Side-chain replacements in a minibinder against a Mucilaginibacter response regulator

A phenylalanine on a helix of the target, a response regulator from Mucilaginibacter, presents its ring to the helical, 92-residue minibinder studied here. None of these binders was made or assayed, and the structures and binding effects alike are computed predictions.

Target sequence: MYHVQNLVIIDDDPFFHFIIKKLMNRHTSSTTVTYSWDVMSVIDFLRNNYNDPLKLPDFIFVDLNMPVFSGWDFMKLYNDLHKIIYKTIKIYVVSSSIDPNNMRKALSYPFISNYIIKPISSEKIEEILTSL

Starting binder sequence: MSDDEEDKLLEEFMELDKEFQRLYKRFEKVKKKNKDNEEVKEAIEFLEELKENAKKGGPLKDLIEQLKELLEMIKDVVEEDEKKKKKKKKKQ

In silico complex, binder last:
Amino acid sequence: MYHVQNLVIIDDDPFFHFIIKKLMNRHTSSTTVTYSWDVMSVIDFLRNNYNDPLKLPDFIFVDLNMPVFSGWDFMKLYNDLHKIIYKTIKIYVVSSSIDPNNMRKALSYPFISNYIIKPISSEKIEEILTSL
Amino acid sequence: MSDDEEDKLLEEFMELDKEFQRLYKRFEKVKKKNKDNEEVKEAIEFLEELKENAKKGGPLKDLIEQLKELLEMIKDVVEEDEKKKKKKKKKQ
């Protein structure tokens, strides 16, 4: 493949951002990571770039519990947007919630690839980034 | 060499974070019941400062020492509350 992968992190937990930064430095790669505290800035970016697969991320990790706009708000907004976006973006919910109802609800959205319970391991990140 | 040391430190931080998450569930219950307790207030303030240091990307060794200290503070508060539960059962 002929391009760098892009991962977007949407999470309000600074320990999670810190851990991911350290894990990704070790992973060595060809993955660019954007860290966001804010659902709406990511949604606006996707909306403004819906027809440009080179600008769109390859992966999104989104947390459920965030102030102002939650991961649920992200999924509702993306549900309309994913129908027009010129790329299949692999979206993972990454959450500390072990509630089976949350897992079923998140996985009911067709664009959610998986639900991952925090903490995410280096092995899981590698599995995700090397999958198709 | 320094990458191996960093990896070991990161593994240590992640293990401490796991322990923190377990203990924090118990601490949240204590926090709700004991809002005026000075040891509870001190632990909350320390946690918030530690979060800010993590945002800044401070040295991993410093974050580890701070998280260890926080865990000790929270453990003390939780254990004291659990001892008081025997007294609270009397009051019910």

That ring, the target's Phe15, formed a nonpolar patch with Pro14, Phe18 and Ile19, and the target's positively charged Lys22 and Arg26 lay farther along the helix. Each trial made one replacement in the running best, initially the starting binder, and was judged against it.

The first trial, Met14Arg in the binder's first helix, was predicted to be severely damaging. Methionine had rested against the target's Ile19, whereas the arginine variant could not be placed reliably on the target. Putting a charge against this hydrocarbon side chain probably carried a cost in shed water that nothing repaid.

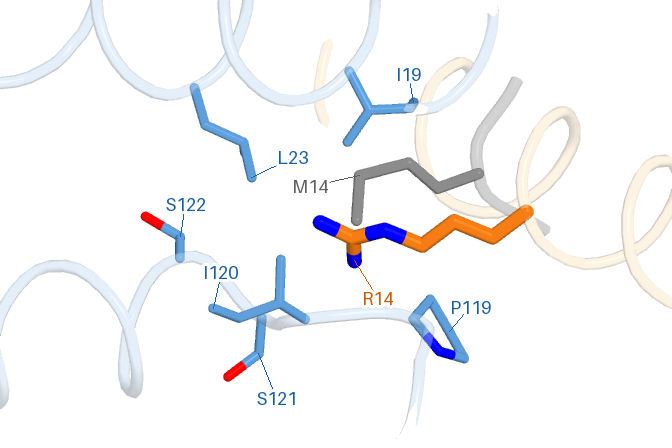
Met14Arg is shown near the target's Ile19, Leu23 and Pro119, with the old side chain gray, the new one orange and target residues blue. Dashes in these pictures mark polar contacts in a single prediction; the text goes by what most predictions agree on, which may be fewer bonds.

Leu63Arg, in the binder's third helix, was predicted to weaken binding greatly. Leucine had lain against the target's Phe18, and with arginine the model found no dependable arrangement of the complex. A long, charged side chain may be a poor substitute for leucine's compact, oily surface here.

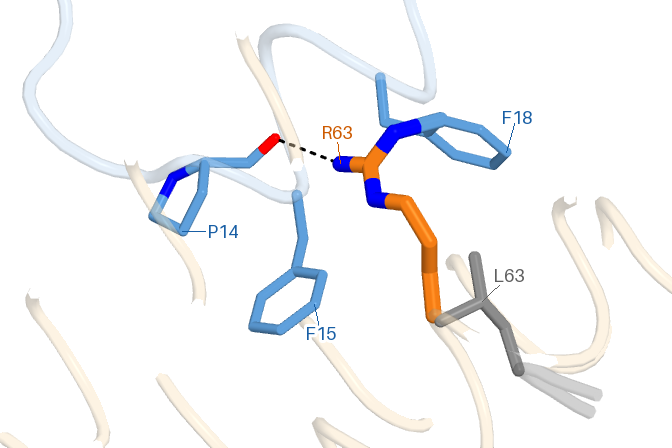
Leu63Arg is shown with the target's Pro14, Phe15 and Phe18.

With Lys51Tyr, in the binder's second helix, predicted affinity fell. Lysine had contacted the target's Pro14 and Phe15, presumably through the hydrocarbon part of its side chain. The variant's placement was uncertain, so it is only an inference that a rigid ring fitted less easily than a flexible chain.

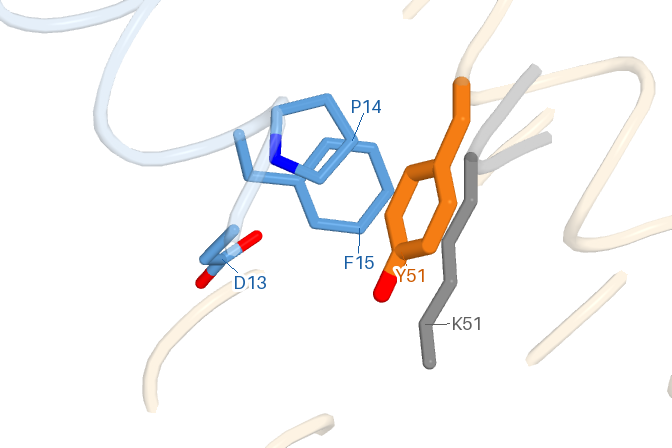
Lys51Tyr is shown with the target's Asp13, Pro14 and Phe15.

The predicted effect of Ala54Asp, one turn along the binder's second helix, was strongly negative. Alanine's methyl group had sat against the target's Pro14 and Phe15, and no trustworthy complex emerged with aspartate. A carboxylate is larger and needs water or polar partners, which this spot probably could not supply.

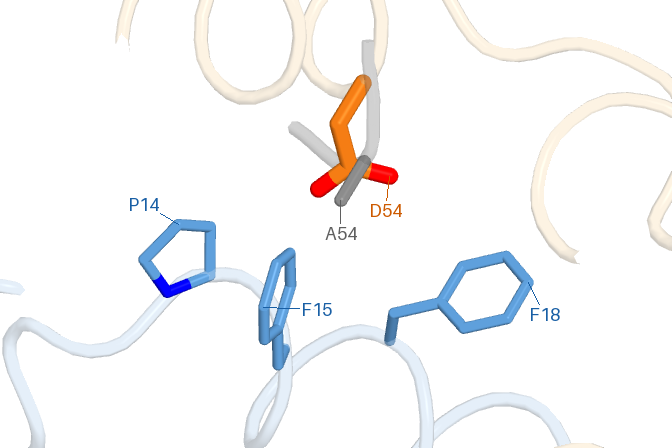
Ala54Asp is shown by the target's Pro14, Phe15 and Phe18, with the variant superimposed on the earlier design's position.

Leu10Gln, in the binder's first helix, brought a steep fall in predicted affinity. Leucine had nestled against the target's Lys22 and Leu23, while the glutamine variant had no convincing bound position. The two side chains are similar in size, which points to polarity as the likely problem.

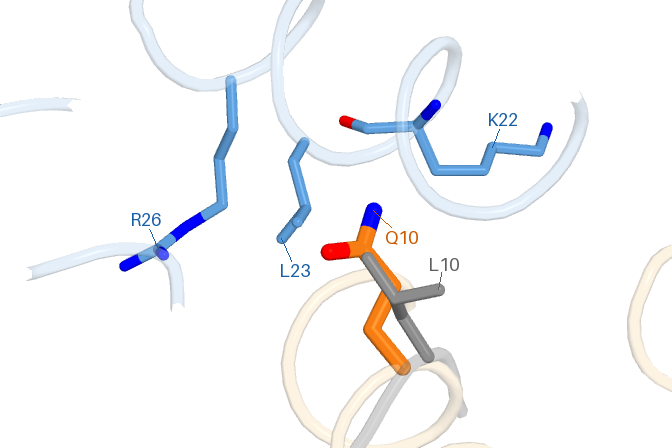
Leu10Gln is shown by the target's Lys22, Leu23 and Arg26, with the variant superimposed on the earlier design's position.

Lys25Ser, farther along the binder's first helix, was predicted to be advantageous, and the variant became the running best. Neither lysine nor serine touched the target consistently, so the contacts do not explain the gain.

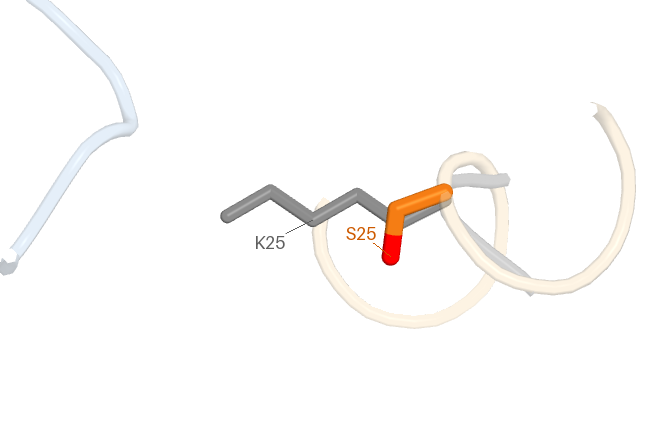
Lys25Ser is shown with the old binder superimposed on the new complex and no target residue near enough to draw.

Gly58Asp, in the loop after the binder's second helix, was predicted to weaken binding. Both residues only grazed the target's Phe18, and the binder's Asp17 actually gained contact with the target's Ile19. The interface offers no clear cause, though the loop may need glycine's backbone freedom.

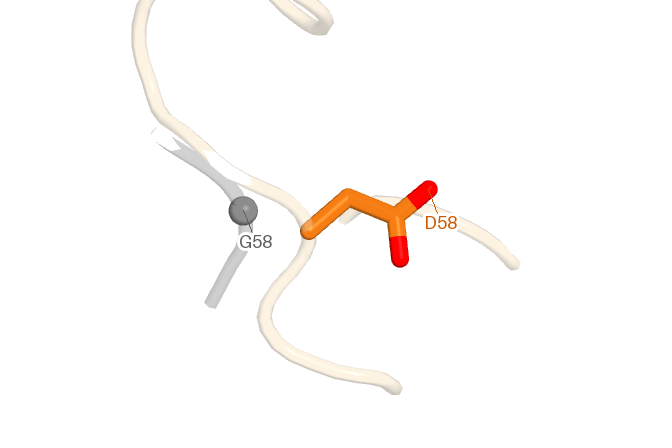
Gly58Asp is shown with no target residue within drawing distance.

Predicted affinity dropped sharply with Glu6Phe, near the start of the binder's first helix. Glutamate had formed a salt bridge with the target's Lys22. Phenylalanine lay against the target's Lys22 and Arg26 but could not pair with their charges, and the binder's Asp3 lost its own salt bridge and packing with Arg26. Complementary charge seemed to matter more here than added nonpolar surface.

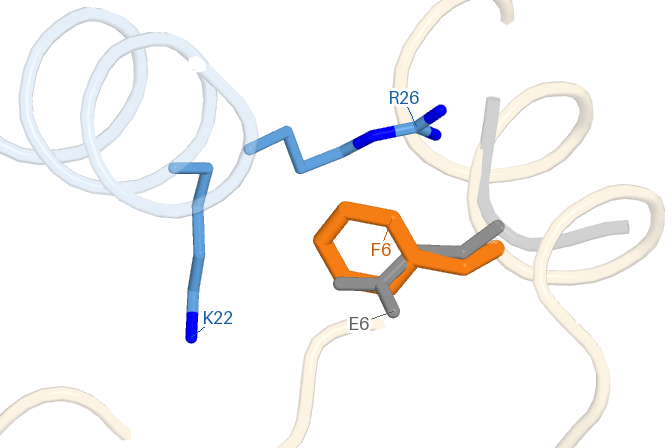
Glu6Phe is shown with the target's Lys22 and Arg26.

Leu47Tyr, in the binder's second helix, had a negative predicted effect. Leucine had only brushed the target's Phe15, and tyrosine made fuller contact with it. More contact therefore did not mean a better design, perhaps because the larger ring crowded its neighbors.

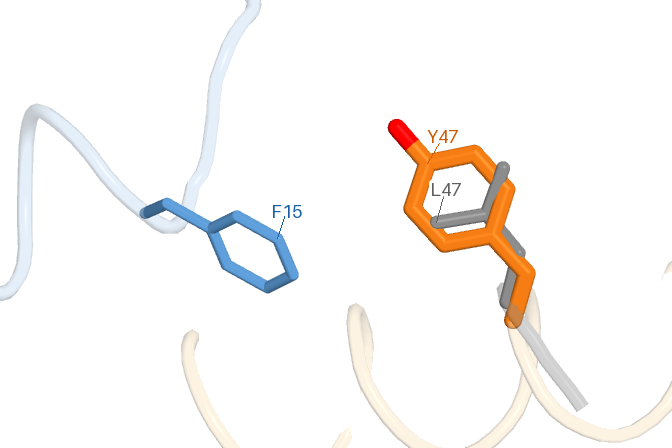
Leu47Tyr is shown with the target's Phe15.

Lys55Met, late in the binder's second helix, was predicted to be damaging. Lysine had reached both Pro14 and Trp37 of the target, but methionine lost the tryptophan and scarcely met the proline. The shorter, neutral side chain may have lacked the reach or the positive charge that suits an aromatic ring.

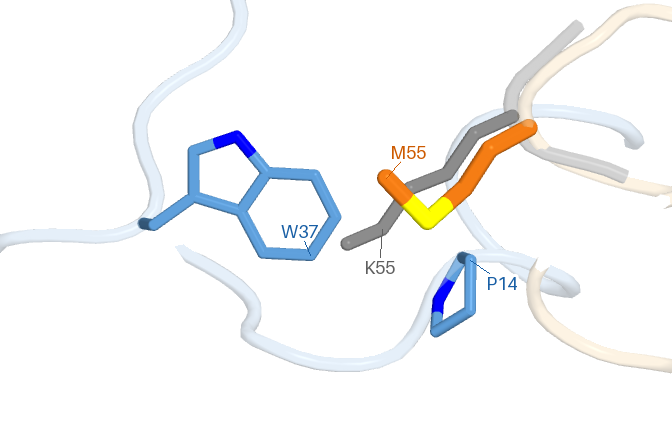
Lys55Met is shown with the target's Pro14 and Trp37.

Leu10Arg, back in the binder's first helix, was predicted to weaken binding drastically. Leucine's fit against the target's Lys22 and Leu23 gave way to a complex that could not be modelled with confidence. Arginine might be repelled by Lys22, but neutral glutamine had also fared badly, so loss of the nonpolar side chain is the simpler explanation.

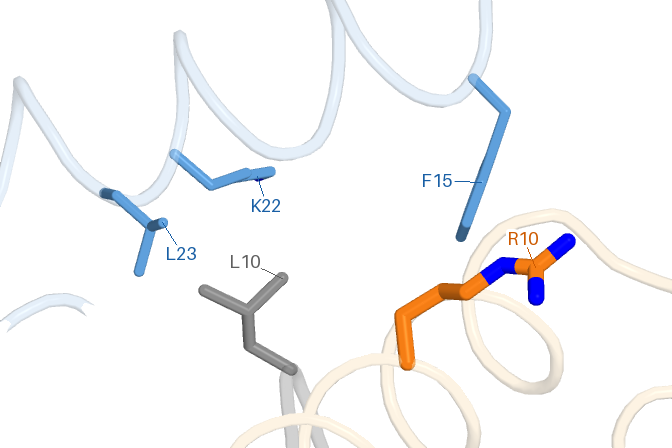
Leu10Arg is shown with the target's Phe15, Lys22 and Leu23.

With Lys55Arg, in the binder's second helix, predicted affinity rose, and this replacement joined Ser25 in the running best. Arginine kept lysine's contacts with the target's Pro14 and Trp37. Its flat, charged guanidinium group may lie better against tryptophan, and together with the methionine result this suggests a preference for a long, positive side chain.

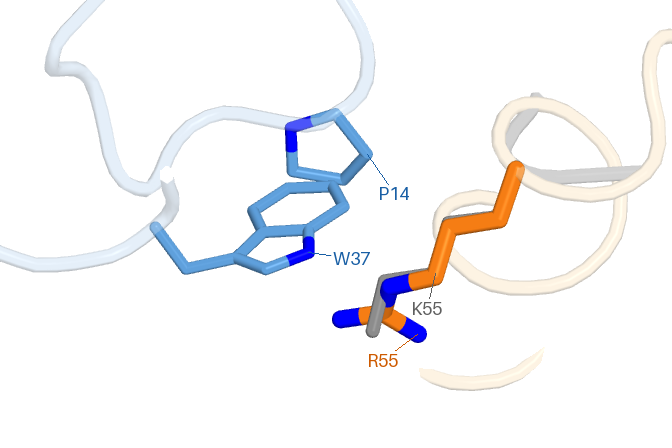
Lys55Arg is shown with the target's Pro14 and Trp37.

The predicted effect of Lys56Gly, at the end of the binder's second helix, was negative. Neither residue had a lasting contact with the target, yet the binder's Met14 lost touch with the target's Pro119, and the binder's Gln21 lost its hydrogen bond to the target's Asp13. Glycine tends to loosen helices, which could have shifted distant contacts.

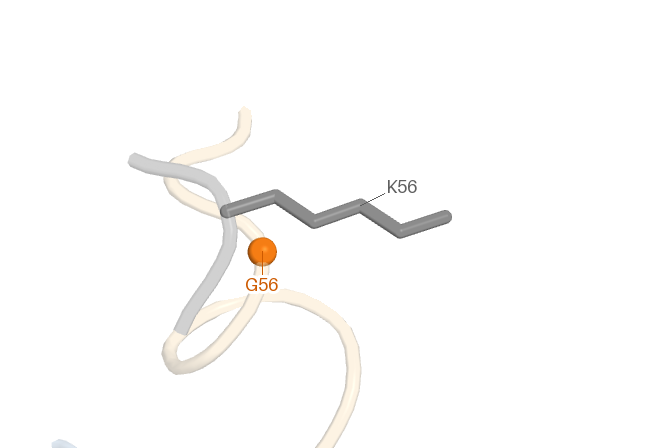
Lys56Gly is shown with no target residue close enough to appear.

Lys18Val, in the binder's first helix, was predicted to strengthen binding and was carried forward. Lysine had touched the target's Pro119, and valine met both Pro119 and Lys118, plausibly helped by the removal of a positive charge beside that target lysine. Elsewhere, the binder's Leu10 gained contact with the target's Ile19, and the binder's Arg22 formed a hydrogen bond to the backbone of the target's Ser96. The binder's Asp3, Lys51 and Arg55 gave up packing against the target's Arg26, Phe15 and Pro14, respectively, so the gain may reflect a broader resettling.

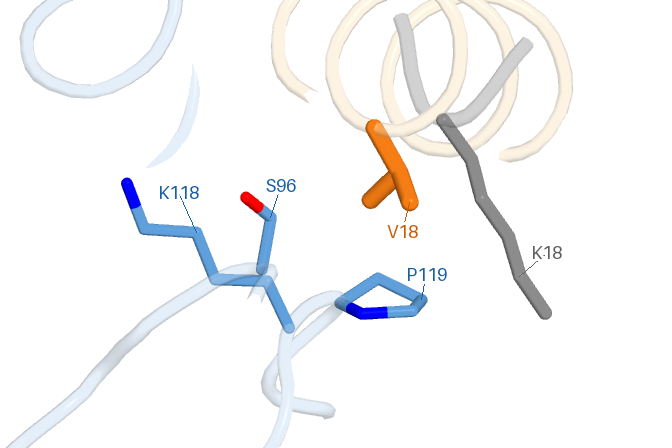
Lys18Val is shown with the target's Ser96, Lys118 and Pro119.

Gln21Tyr, one turn farther along the binder's first helix, was predicted to be highly damaging. Glutamine had hydrogen-bonded to the target's Asp13 and Lys118. Tyrosine instead bonded to the target's Asp12 and the backbone of Asp13, and leaned against Asp13. These new contacts apparently could not replace an amide that donates to an acid while accepting from a lysine.

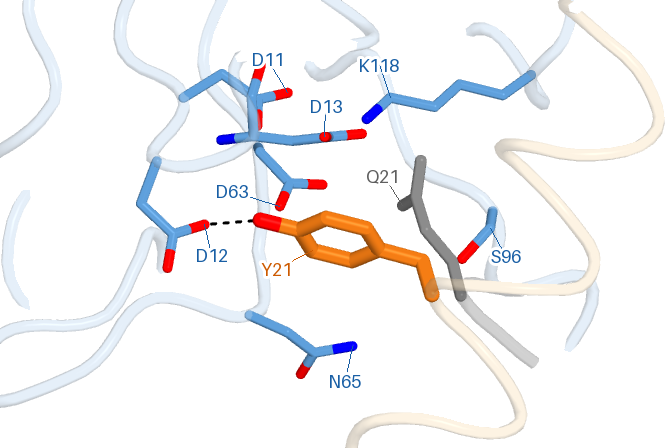
Gln21Tyr is shown with target residues including Asp12, Asp13 and Lys118.

Leu63Ala, in the binder's third helix, caused a large fall in predicted affinity. Alanine still touched the target's Phe18, the binder's Ala54 now reached that ring too, and the backbone of the binder's Gly58 bonded to the target's Lys22. However, the binder's Glu6 lost its salt bridge to Lys22, and the binder's Leu10 and Asp17 parted from the target's Ile19. Taken with the arginine result, this suggests that the position needs nonpolar bulk to keep the helices seated.

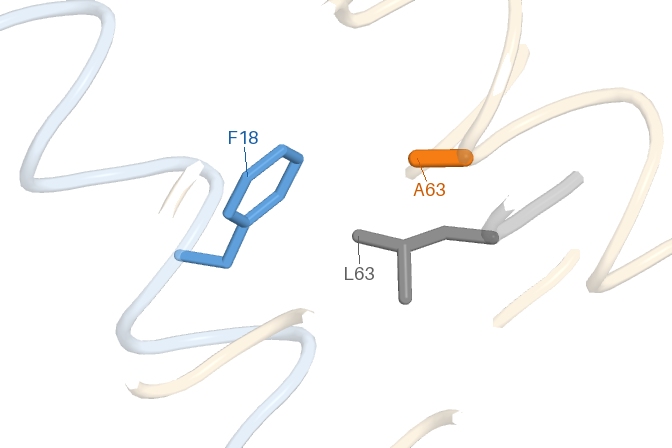
Leu63Ala is shown with the target's Phe18.

Gly57Ser, in the loop after the binder's second helix, was predicted to be tolerated, with essentially no change, and was not adopted. Serine, like glycine, merely skimmed the target's Phe18, consistent with a position that contributed little to the interface.

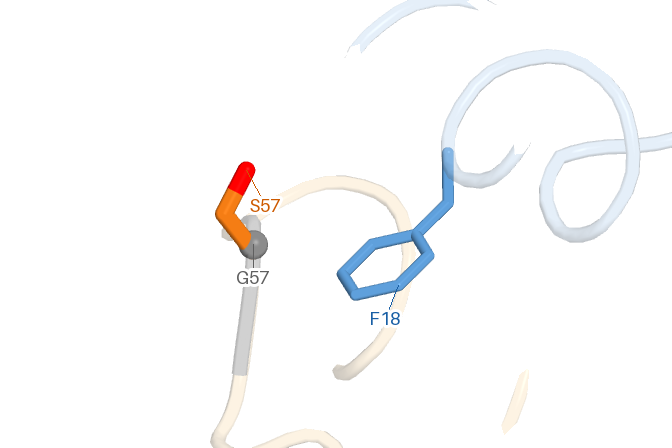
Gly57Ser is shown with the target's Phe18.

The best design overall combined Lys18Val, Lys25Ser and Lys55Arg. Its interface was modelled with confidence, and its predicted binding was far better than that of the starting binder.

Final binder sequence: MSDDEEDKLLEEFMELDVEFQRLYSRFEKVKKKNKDNEEVKEAIEFLEELKENARKGGPLKDLIEQLKELLEMIKDVVEEDEKKKKKKKKKQ

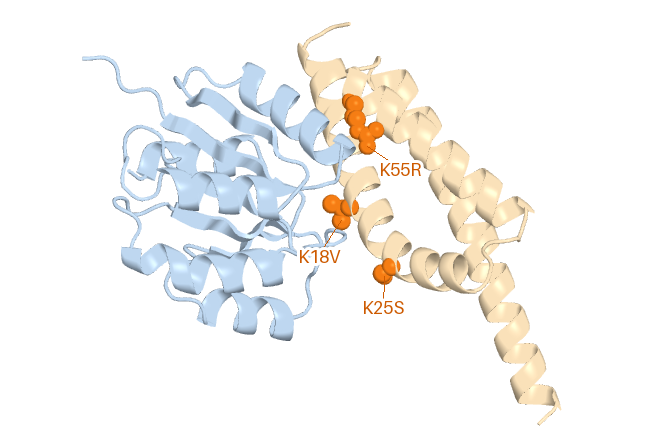
The whole final complex is shown with the target pale blue, the binder pale orange and the side chains that differ from the start as orange spheres.

For this target, the predictions favor a closely fitted nonpolar surface over Phe15, Phe18, Ile19 and Leu23. The binder supplied it with Leu10, Met14, Ala54 and Leu63, where every polar or charged replacement tried was predicted to be very costly, as was shrinking Leu63. The binder's Phe13, Phe20, Leu50, Leu60 and Leu67 also lined this patch but were never varied.

Around that center, the predictions favor an acid at binder position 6 facing the target's Lys22, alongside the binder's Asp7 facing the target's Arg26. They also favor the binder's Gln21 between the target's Asp13 and Lys118, a compact nonpolar residue such as Val18 by the target's Pro119, and Arg55 against the target's Trp37. Serine was preferred at binder position 25 for reasons that remain unclear. The predictions argue against aromatic rings at binder positions 6, 21, 47 and 51, glycine at 56 and aspartate at 58, and above all against adding polarity where the binder covers the target's nonpolar patch.